# Editing a nanobody against a bacterial DUF1214 protein

Our target is a bacterial DUF1214 domain-containing protein: MPSLFGTGVFPATTRDADGKFLDGAHTYKLNLPANVPAALFWSVTAYDNLTASGLDNGQPFPSLNQRDKPAQNSDGSTDLYFGPESPGTGKNWIRTVPGKGFLVIVRLYGPKQAFFDQRWKQRDLIRP

And here is the nanobody we start from: QVQLQESGGGLVQAGGSLRLSCAASGSIFRIFEMGWYRQAPGKQRELVAVINASGIIYADSVKGRFTISRDNAKNTVYLQMDSLRPEDTAVYYCNALVFSRGLRDYWGQGTQVTVSS

Here is the predicted structure of the unmutated complex.
């Protein structure tokens, strides 16, 4: 039964599309395809790879969620950038810390049937 | 393999206070997030509050009245509920995002909160 009563989560992402550990010195992009199957909202959070604590990156929250109204592409997808330097004005950014590895968790609040049927899948983090 | 146990529910008059607790036990490597959801009869379950390493999120309906907090040493999350209203009547469920052999959501059995006018 698809459940508006619960939460969903994708496996923690510790490696990029080439299989390399995520490195805070590099820039990565995560594309969330359109129609993310969350009835309430989704969130994306970066954690310190060693401690599993939120990144101490100088931002109030090392996460972005749908309620923050992140910038969307014309096709309805959302690009999120991870890196030590801003990707530019108007782009969604989670700042990382050079010299620290990190992991990324994509979480759905109120997951819909497409999540359970795996019809919508998280994409790999890529080096743009 | 992981269990969540809620406590602290009950009957209280409008304007009163309750404090809910939820302790996680079992085979736990790391808890990434804990939270509270509620479900009133005939309604969908709704988010109340979530706490993780990045911060706290509250539902608009409870902001300023409810406070979530966490004791990491005890793997326990709390919900202090002040200025309770009859509309807060629901079963309150604890949720935790836990890494053990994999990353999974766990839910408690729920605790009834009833606010009389």
């Amino acid at each position: 039964m698809p459940s508006l009563f619960g939460t969903g989560v994708f496996p923690a992402t510790t490696r990029d599309a080439d299989g390399k550990f995520l490195d805070g010195a590099h820039t990565y992009k995560l594309n969330l395809p359109a129609n993310v199957p969350a009835a309430l909202f989704w969130s994306v959070t970066a954690y310190d790879n060693l401690t599993a604590s939120g990144l101490d990156n100088g931002q109030p929250f090392p996460s972005l969620n749908q309620r923050d109204k992140p910038a969307q592409n014309s096709d309805g997808s959302t690009d999120l950038y991870f890196g030590p330097e801003s990707p530019g004005t108007g782009k969604n950014w989670i700042r990382t810390v050079p010299g620290k590895g990190f992991l990324v968790i994509v979480r759905l609040y109120g997951p819909k049937q497409a999540f359970f049927d795996q019809r919508w899948k998280q994409r790999d983090l890529i080096r743009p | 393999q992981v269990q969540l146990q809620e406590s602290g529910g009950g009957l209280v008059q409008a304007g009163g206070s309750l404090r809910l607790s939820c302790a996680a036990s079992g085979s736990i490597f790391r808890i990434f997030e804990m939270g509270w959801y509620r479900q009133a009869p005939g309604k969908q379950r709704e988010l109340v509050a979530v706490i993780n390493a990045s911060g706290i999120i509250y539902a608009d309906s409870v902001k300023g009245r409810f406070t979530i907090s966490r004791d990491n040493a005890k793997n326990t999350v709390y919900l202090q509920m002040d200025s309770l209203r009859p509309e807060d009547t629901a079963v309150y469920y604890c949720n935790a995002l836990v890494f053990s052999r994999g990353l999974r959501d766990y839910w408690g059995q729920g605790t009834q909160v009833t606010v009389s006018s």

Let's look at the site, which is built mostly from strands and loops. The target's Arg107 forms salt bridges with the binder's Glu33 and Asp105, and a hydrogen bond with its Asn95. Nearby, the target's Val9, Tyr47 and Ile105 offer a largely nonpolar surface to the binder's Phe32, Leu97 and Leu103. The nanobody's framework joins in too, reaching the target's Phe5, Gly6, Thr7, Phe41 and Tyr109.

Numbering runs sequentially along each chain and follows no antibody scheme. Every structure and change in binding here is a prediction, with nothing measured. We compare each candidate with the best so far, which we call the working design.

## E33Y/D105E

We begin with E33Y/D105E, which the model finds much less likely to bind than the start. The binder's Glu33, in CDR1, and Asp105, in CDR3, both pair with the target's Arg107, and they hydrogen-bond to its Tyr109 and Thr7 respectively. The candidate cannot be placed reliably. Removing one charge and moving the other probably disrupts this network, though we can't divide the blame.

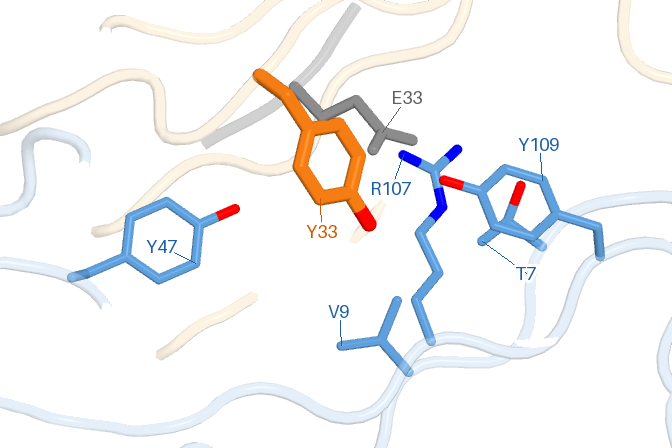
E33Y is shown with the old side chain in gray, the new one in orange, and the target's Thr7, Arg107, Tyr109 and neighbors in blue. The close-ups each come from a single predicted structure, whose polar contacts are dashed; the discussion ignores those that don't recur across predictions.

## N52Y

N52Y, in CDR2, makes binding less likely by the model. The original asparagine only grazes the target's Tyr47, and the tyrosine version has no dependable pose. A ring may be too bulky here, but the contacts don't settle it.

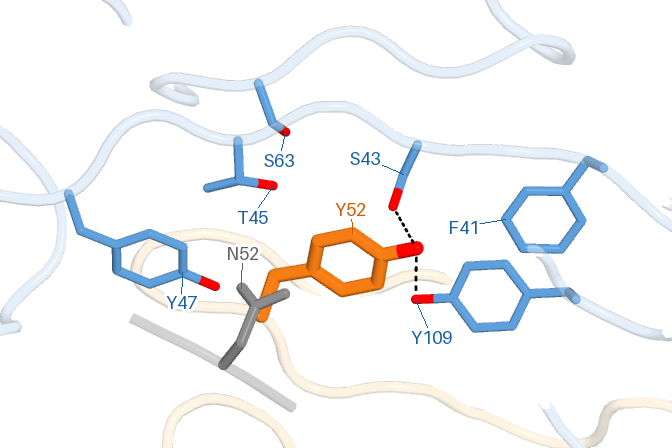
N52Y appears with the target's Thr45, Tyr47 and Tyr109.

## R30K

With R30K, in CDR1, the predicted chance of binding falls. The binder's Arg30 hydrogen-bonds to the backbone of the target's Thr51 and rests against its Ala52. Lysine keeps the charge, yet the complex becomes uncertain, suggesting that arginine's reach or its flat, hydrogen-bonding tip matters.

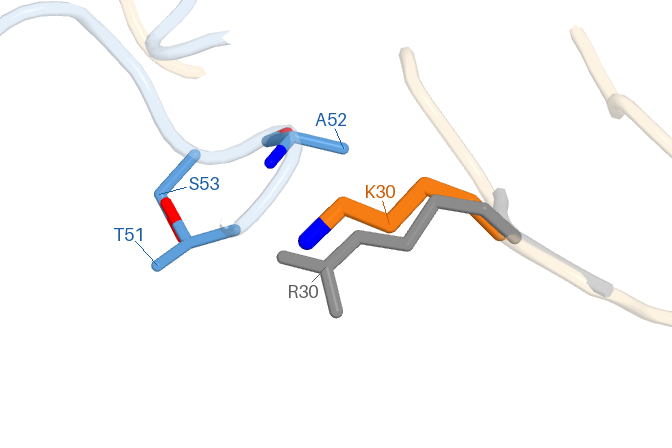
R30K is drawn beside the target's Thr51, Ala52 and Ser53.

## I57T

I57T, in CDR2, is more likely to bind according to the model, and becomes the working design. Isoleucine lies against the target's Phe41, whereas threonine just brushes its Arg67. Elsewhere, the binder's Leu103 picks up the target's Ala12. A smaller, polar side chain may suit a spot near an arginine, although such light contact explains little.

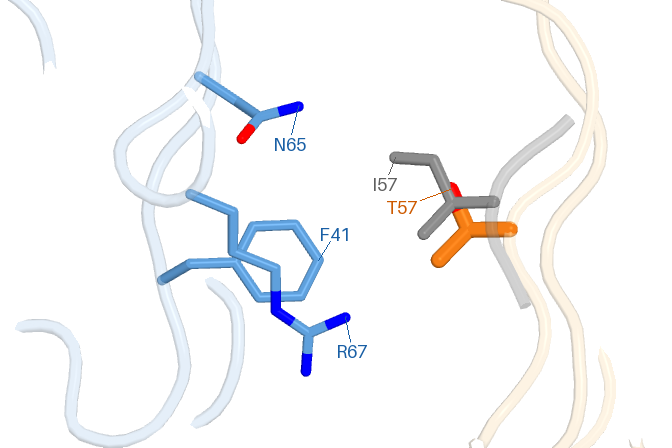
I57T is shown with the target's Phe41, Asn65 and Arg67.

## N52R/L97Y

The model rates N52R/L97Y far less likely to bind. In the working design, the binder's Asn52 skims the target's Tyr109, while Leu97, in CDR3, sits against the target's Val9 and Arg107. No trustworthy arrangement emerges for the candidate. Both edits add bulk and one adds positive charge, so either could be responsible.

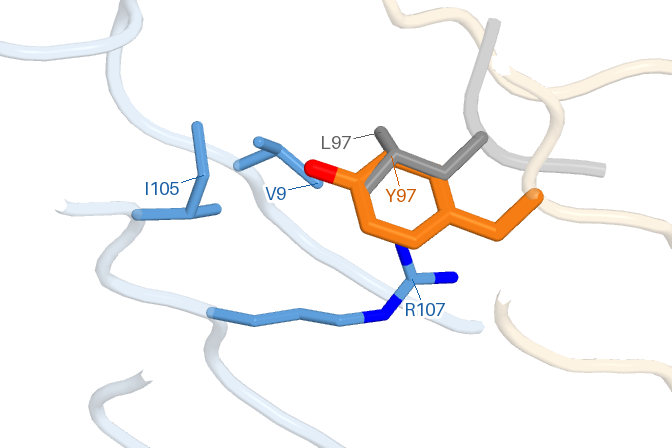
L97Y appears among the target's Val9, Ile105 and Arg107.

## F32W/L97I

For F32W/L97I, the modelled likelihood of binding drops sharply. The binder's Phe32, in CDR1, nestles against the target's Tyr47, Ala52 and Ile105, and its Leu97 against the target's Val9 and Arg107. Both replacements are hydrophobic, yet the nanobody no longer settles convincingly. Shape seems to matter at one or both positions.

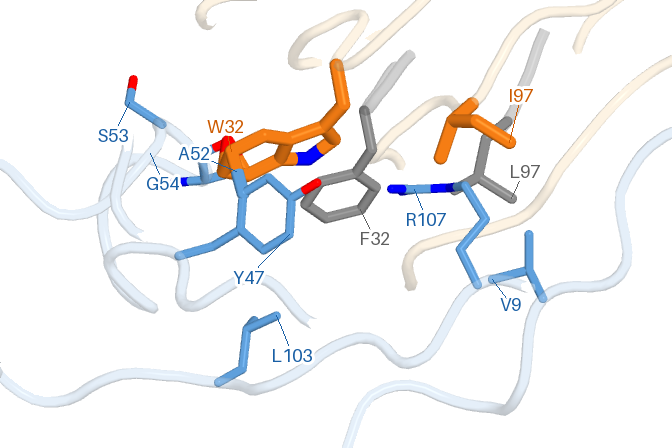
F32W/L97I is drawn with the target's Val9, Tyr47, Ala52 and Arg107.

## E33L

E33L leaves the nanobody much less likely to bind, by the model. The binder's Glu33 lies against the target's Arg107 and Tyr109, with a salt bridge to the first and a hydrogen bond to the second. Leucine can form neither bond, and its placement is uncertain. Because this edit comes alone, we can infer that the carboxylate is important.

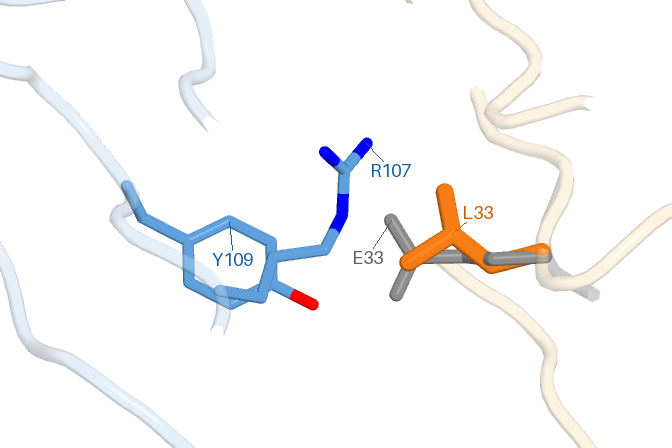
E33L is laid onto the earlier design's pose, beside the target's Arg107 and Tyr109.

## L103K

Now take L103K, in CDR3, where binding is predicted to be far less likely. The binder's Leu103 covers the target's Val9, Ala12 and Ile105, all nonpolar. With lysine we get no reliable complex, plausibly because this patch offers nothing to compensate for burying a charge.

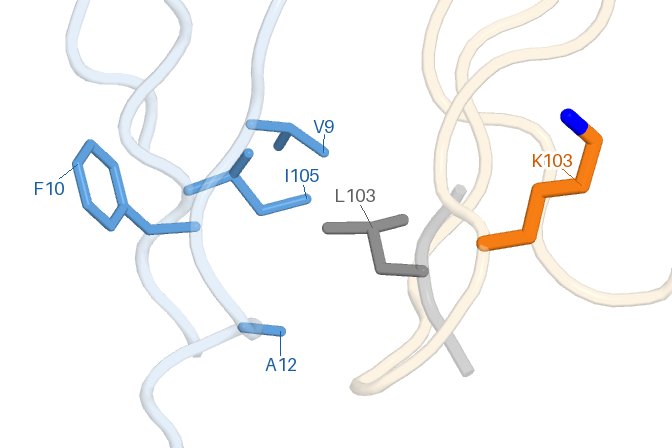
L103K is overlaid on the earlier design's pose, with the target's Val9, Phe10, Ala12 and Ile105.

## L103F

L103F comes out of the model much less likely to bind. Phenylalanine keeps leucine's contacts with the target's Ala12 and Ile105 but loses its Val9. Being hydrophobic is apparently not enough, and a flat ring may fit this patch less well than a branched chain.

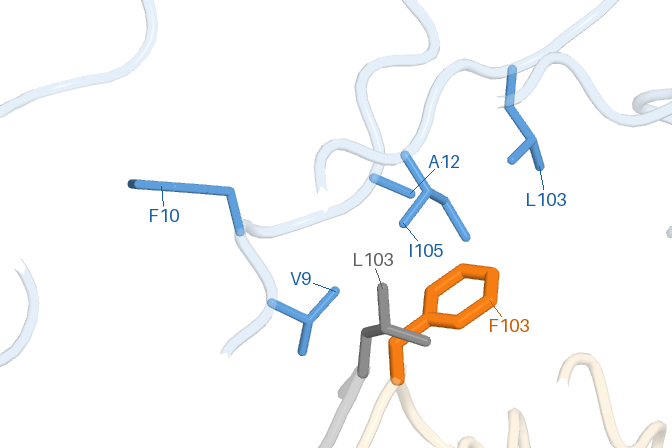
L103F appears with the target's Val9, Ala12 and Ile105.

## S54Y/L97H

With S54Y/L97H, the computed chance of binding falls steeply. In the working design, Ser54 of CDR2 hydrogen-bonds to the target's Ser63, and the binder's Leu97 leans on the target's Val9 and Arg107. The new pose is too uncertain to read. Tyrosine might crowd CDR2, or histidine might be a poor substitute for leucine's nonpolar surface.

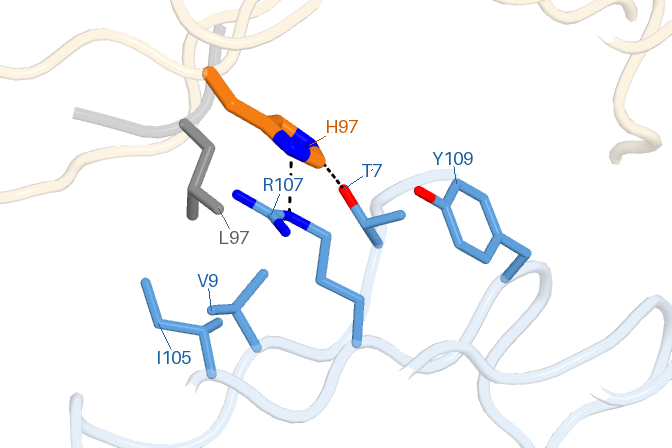
L97H is shown near the target's Val9, Ile105 and Arg107.

## L103V

By the model, L103V is less likely to bind. Valine still touches the target's Ile105 but no longer reaches its Val9 or Ala12. New contacts form elsewhere, from the binder's Phe29 to the target's Thr51 and Ala52, and from the binder's Leu47 to the target's Leu40, but they don't make up the difference. Shortening this side chain seems to cost less than adding a ring or a charge.

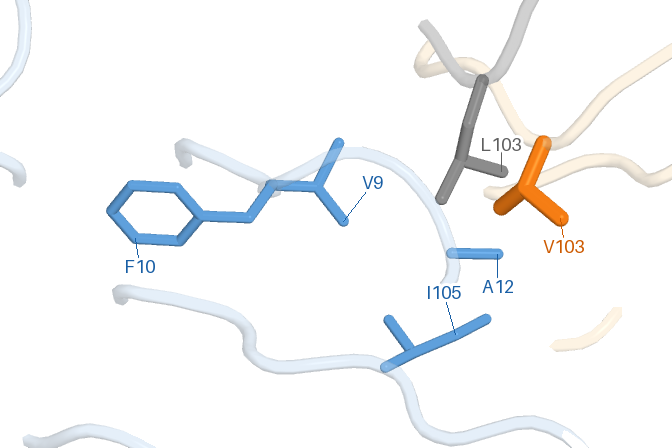
L103V is drawn with the target's Val9, Phe10, Ala12 and Ile105.

## L97F

L97F makes binding far less likely in the model. Leucine fits against the target's Val9 and Arg107, while the phenylalanine version finds no convincing position. Here the binder's residue 97 changes alone, so we can attribute the loss to it. Perhaps a ring crowds the target's arginine and disturbs its salt bridges.

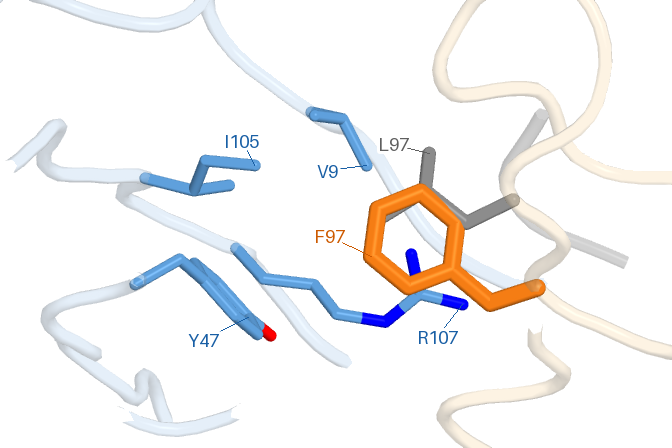
L97F appears beside the target's Val9, Tyr47, Ile105 and Arg107.

## G55Y/V98A

The model rates G55Y/V98A more likely to bind, and both edits join I57T in the working design. The binder's Gly55, in CDR2, hardly reaches the target's Phe61. Tyrosine there lies against the target's Ser43, Phe61 and Ser63, and hydrogen-bonds to its Ser43 and Tyr109. Nearby, the binder's Ala53 meets the target's Ser53, while the binder's Ser54 loses its bond to the target's Ser63.

In CDR3, neither Val98 nor Ala98 keeps any lasting contact with the target. That makes tyrosine the likelier contributor, but this candidate cannot separate the two.

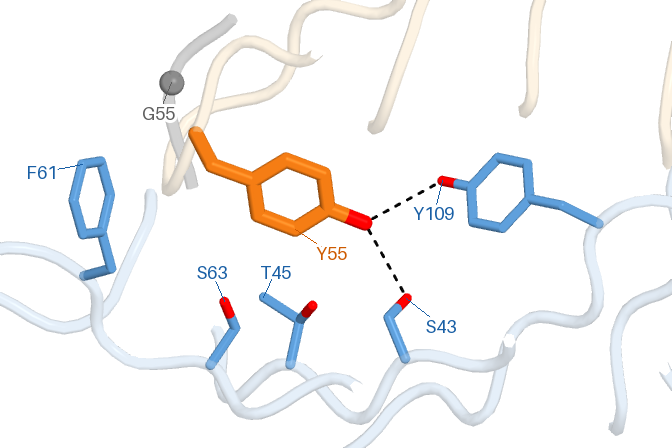
G55Y is shown with the target's Ser43, Phe61, Ser63 and Tyr109.

## S54A

With S54A, the predicted chance of binding rises, so we carry it forward. Serine at this stage rests on the target's Pro62, whereas alanine only brushes its Thr45, Phe61 and Ser63. The contacts offer no clear explanation. Possibly a hydroxyl that has lost its partner on the target is better removed.

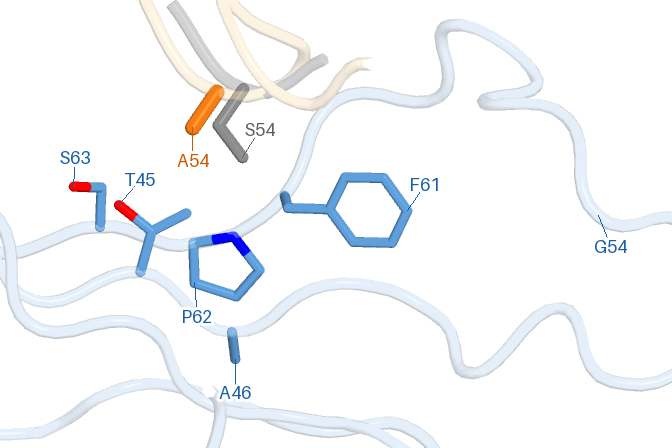
S54A appears with the target's Thr45, Phe61, Pro62 and Ser63.

## I31V/V50A

I31V/V50A is much less likely to bind, according to the model. The binder's residue 31, in CDR1, has no persistent target contact before or after. Its Val50, in CDR2, presses on the target's Tyr109, and alanine falls short. The binder's Glu33 and Leu47 also stop packing against that ring.

Meanwhile, the binder's Arg30 moves its hydrogen bond from the backbone of the target's Asp48 to that of Leu50, and the binder's Phe32 and Tyr55 gain the target's Ala52 and Phe61 respectively. Looser packing around Tyr109 is a plausible cause, though I31V may contribute.

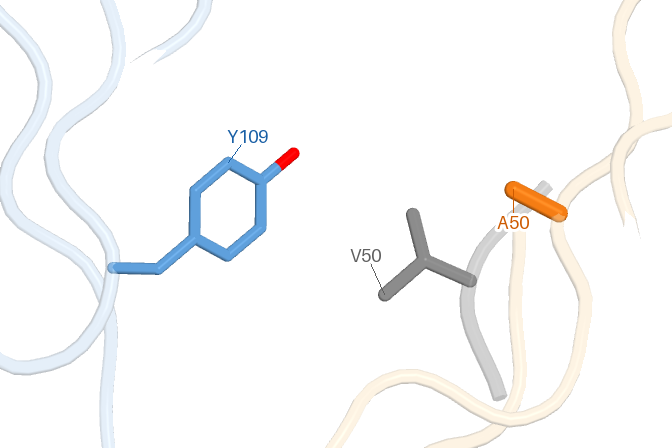
V50A is drawn next to the target's Tyr109.

## Y55G

Y55G lowers the modelled likelihood of binding. Glycine gives up the hydrogen bonds to the target's Ser43 and Tyr109 and the packing against its Ser43 and Ser63, leaving a faint touch on its Phe61. Among other shifts, the binder's Arg30 lets go of the target's Asp48, and the binder's Leu47 leaves Tyr109. Since Ala54 and Ala98 stay in the binder, this reversal supports a contribution from tyrosine itself.

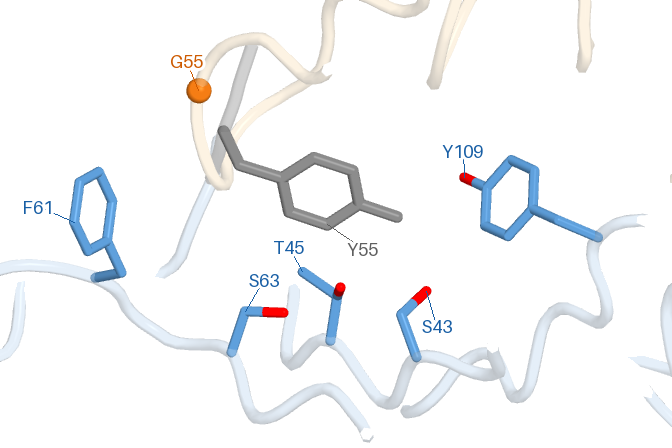
Y55G is shown with the target's Ser43, Phe61, Ser63 and Tyr109.

## L103W

For L103W, binding is predicted to be far less likely. Tryptophan touches the target's Ala12 and Ile105, just as leucine now does. The binder's Phe32 loses contact with the target's own Leu103, while the binder's Glu33 gains packing against the target's Arg107. These small changes hardly explain the size of the drop, but a poorly fitting ring would agree with L103F.

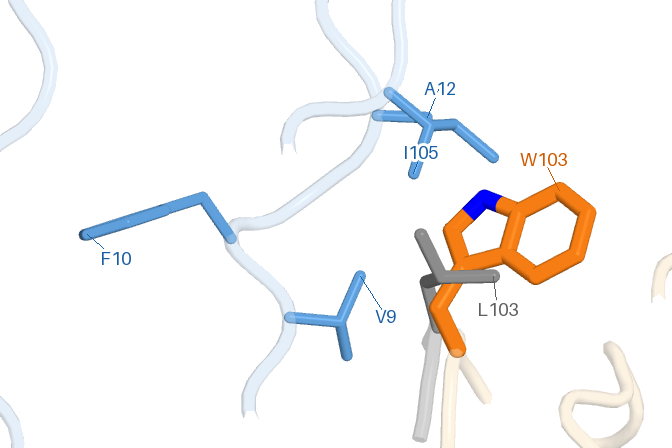
L103W appears with the target's Val9, Phe10, Ala12 and Ile105.

## R30Y/N52Q

The model finds R30Y/N52Q much less likely to bind. Tyrosine trades arginine's hydrogen bond to the target's Asp48 backbone for packing against its Thr51 and Ala52. Where asparagine only skims the target's Tyr47 and Tyr109, glutamine hydrogen-bonds to its Thr45 and touches its Phe61.

The nanobody also shifts. It gains some packing elsewhere, but its Tyr55 loses the bond to the target's Ser43, and its Phe32 and Leu47 part from the target's Leu103 and Tyr109 respectively. The new contacts may come at the expense of better ones, and we can't assign that to either edit.

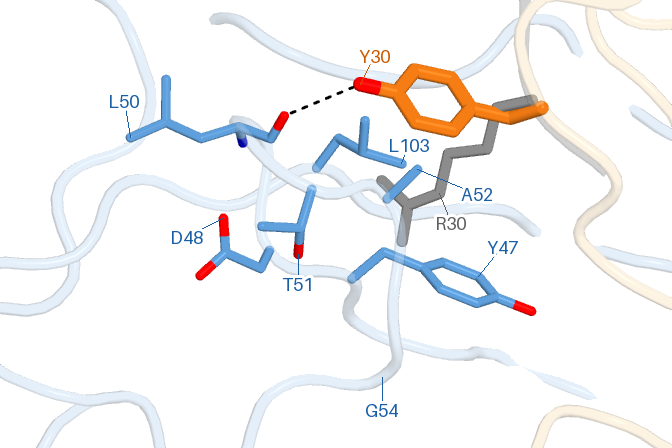
R30Y is drawn near the target's Asp48, Thr51 and Ala52.

## The final design: S54A/G55Y/I57T/V98A

The best design overall is the one we reach with S54A, which also carries G55Y, I57T and V98A. By the model, it is far more likely to bind than the start, and its interface is predicted with confidence.

Here is its sequence: QVQLQESGGGLVQAGGSLRLSCAASGSIFRIFEMGWYRQAPGKQRELVAVINAAYITYADSVKGRFTISRDNAKNTVYLQMDSLRPEDTAVYYCNALAFSRGLRDYWGQGTQVTVSS

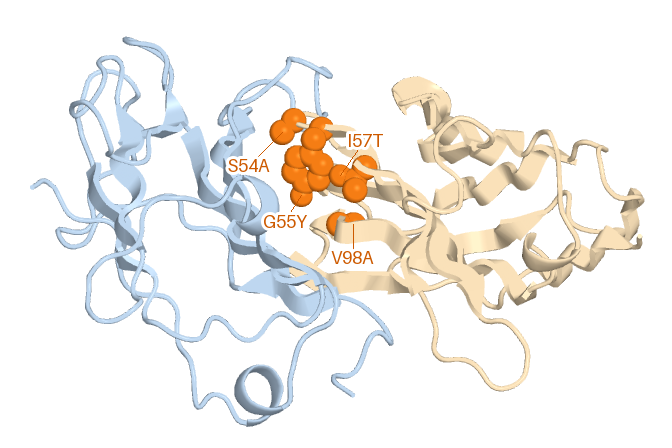
The whole final complex shows the target in pale blue, the binder in pale orange, and the side chains that differ from the start as orange spheres.

So what does this target want? The predictions favor acidic partners for its Arg107, supplied by the binder's Glu33 and Asp105 and supported by Asn95. Of these, only Glu33 is tested alone. Over the neighboring nonpolar surface, they favor leucine at binder positions 97 and 103, alongside Phe32. At 103, a ring or a positive charge costs heavily, and the shorter valine costs less. Every candidate that changes 97 fares much worse, although only phenylalanine is isolated.

Around the target's Tyr109, the favored binder keeps Leu47 and Val50 for packing and adds Tyr55, which hydrogen-bonds to that tyrosine and to the target's Ser43. Small residues suit the nearby binder positions: alanine at 54, and threonine at 57, which ends up against the target's Phe41. The predictions also favor keeping the binder's Arg30 to bond with the target's backbone, and avoiding extra bulk at its Asn52. Above all, they argue against removing the charge from the binder's Glu33 or putting aromatic rings in place of its CDR3 leucines.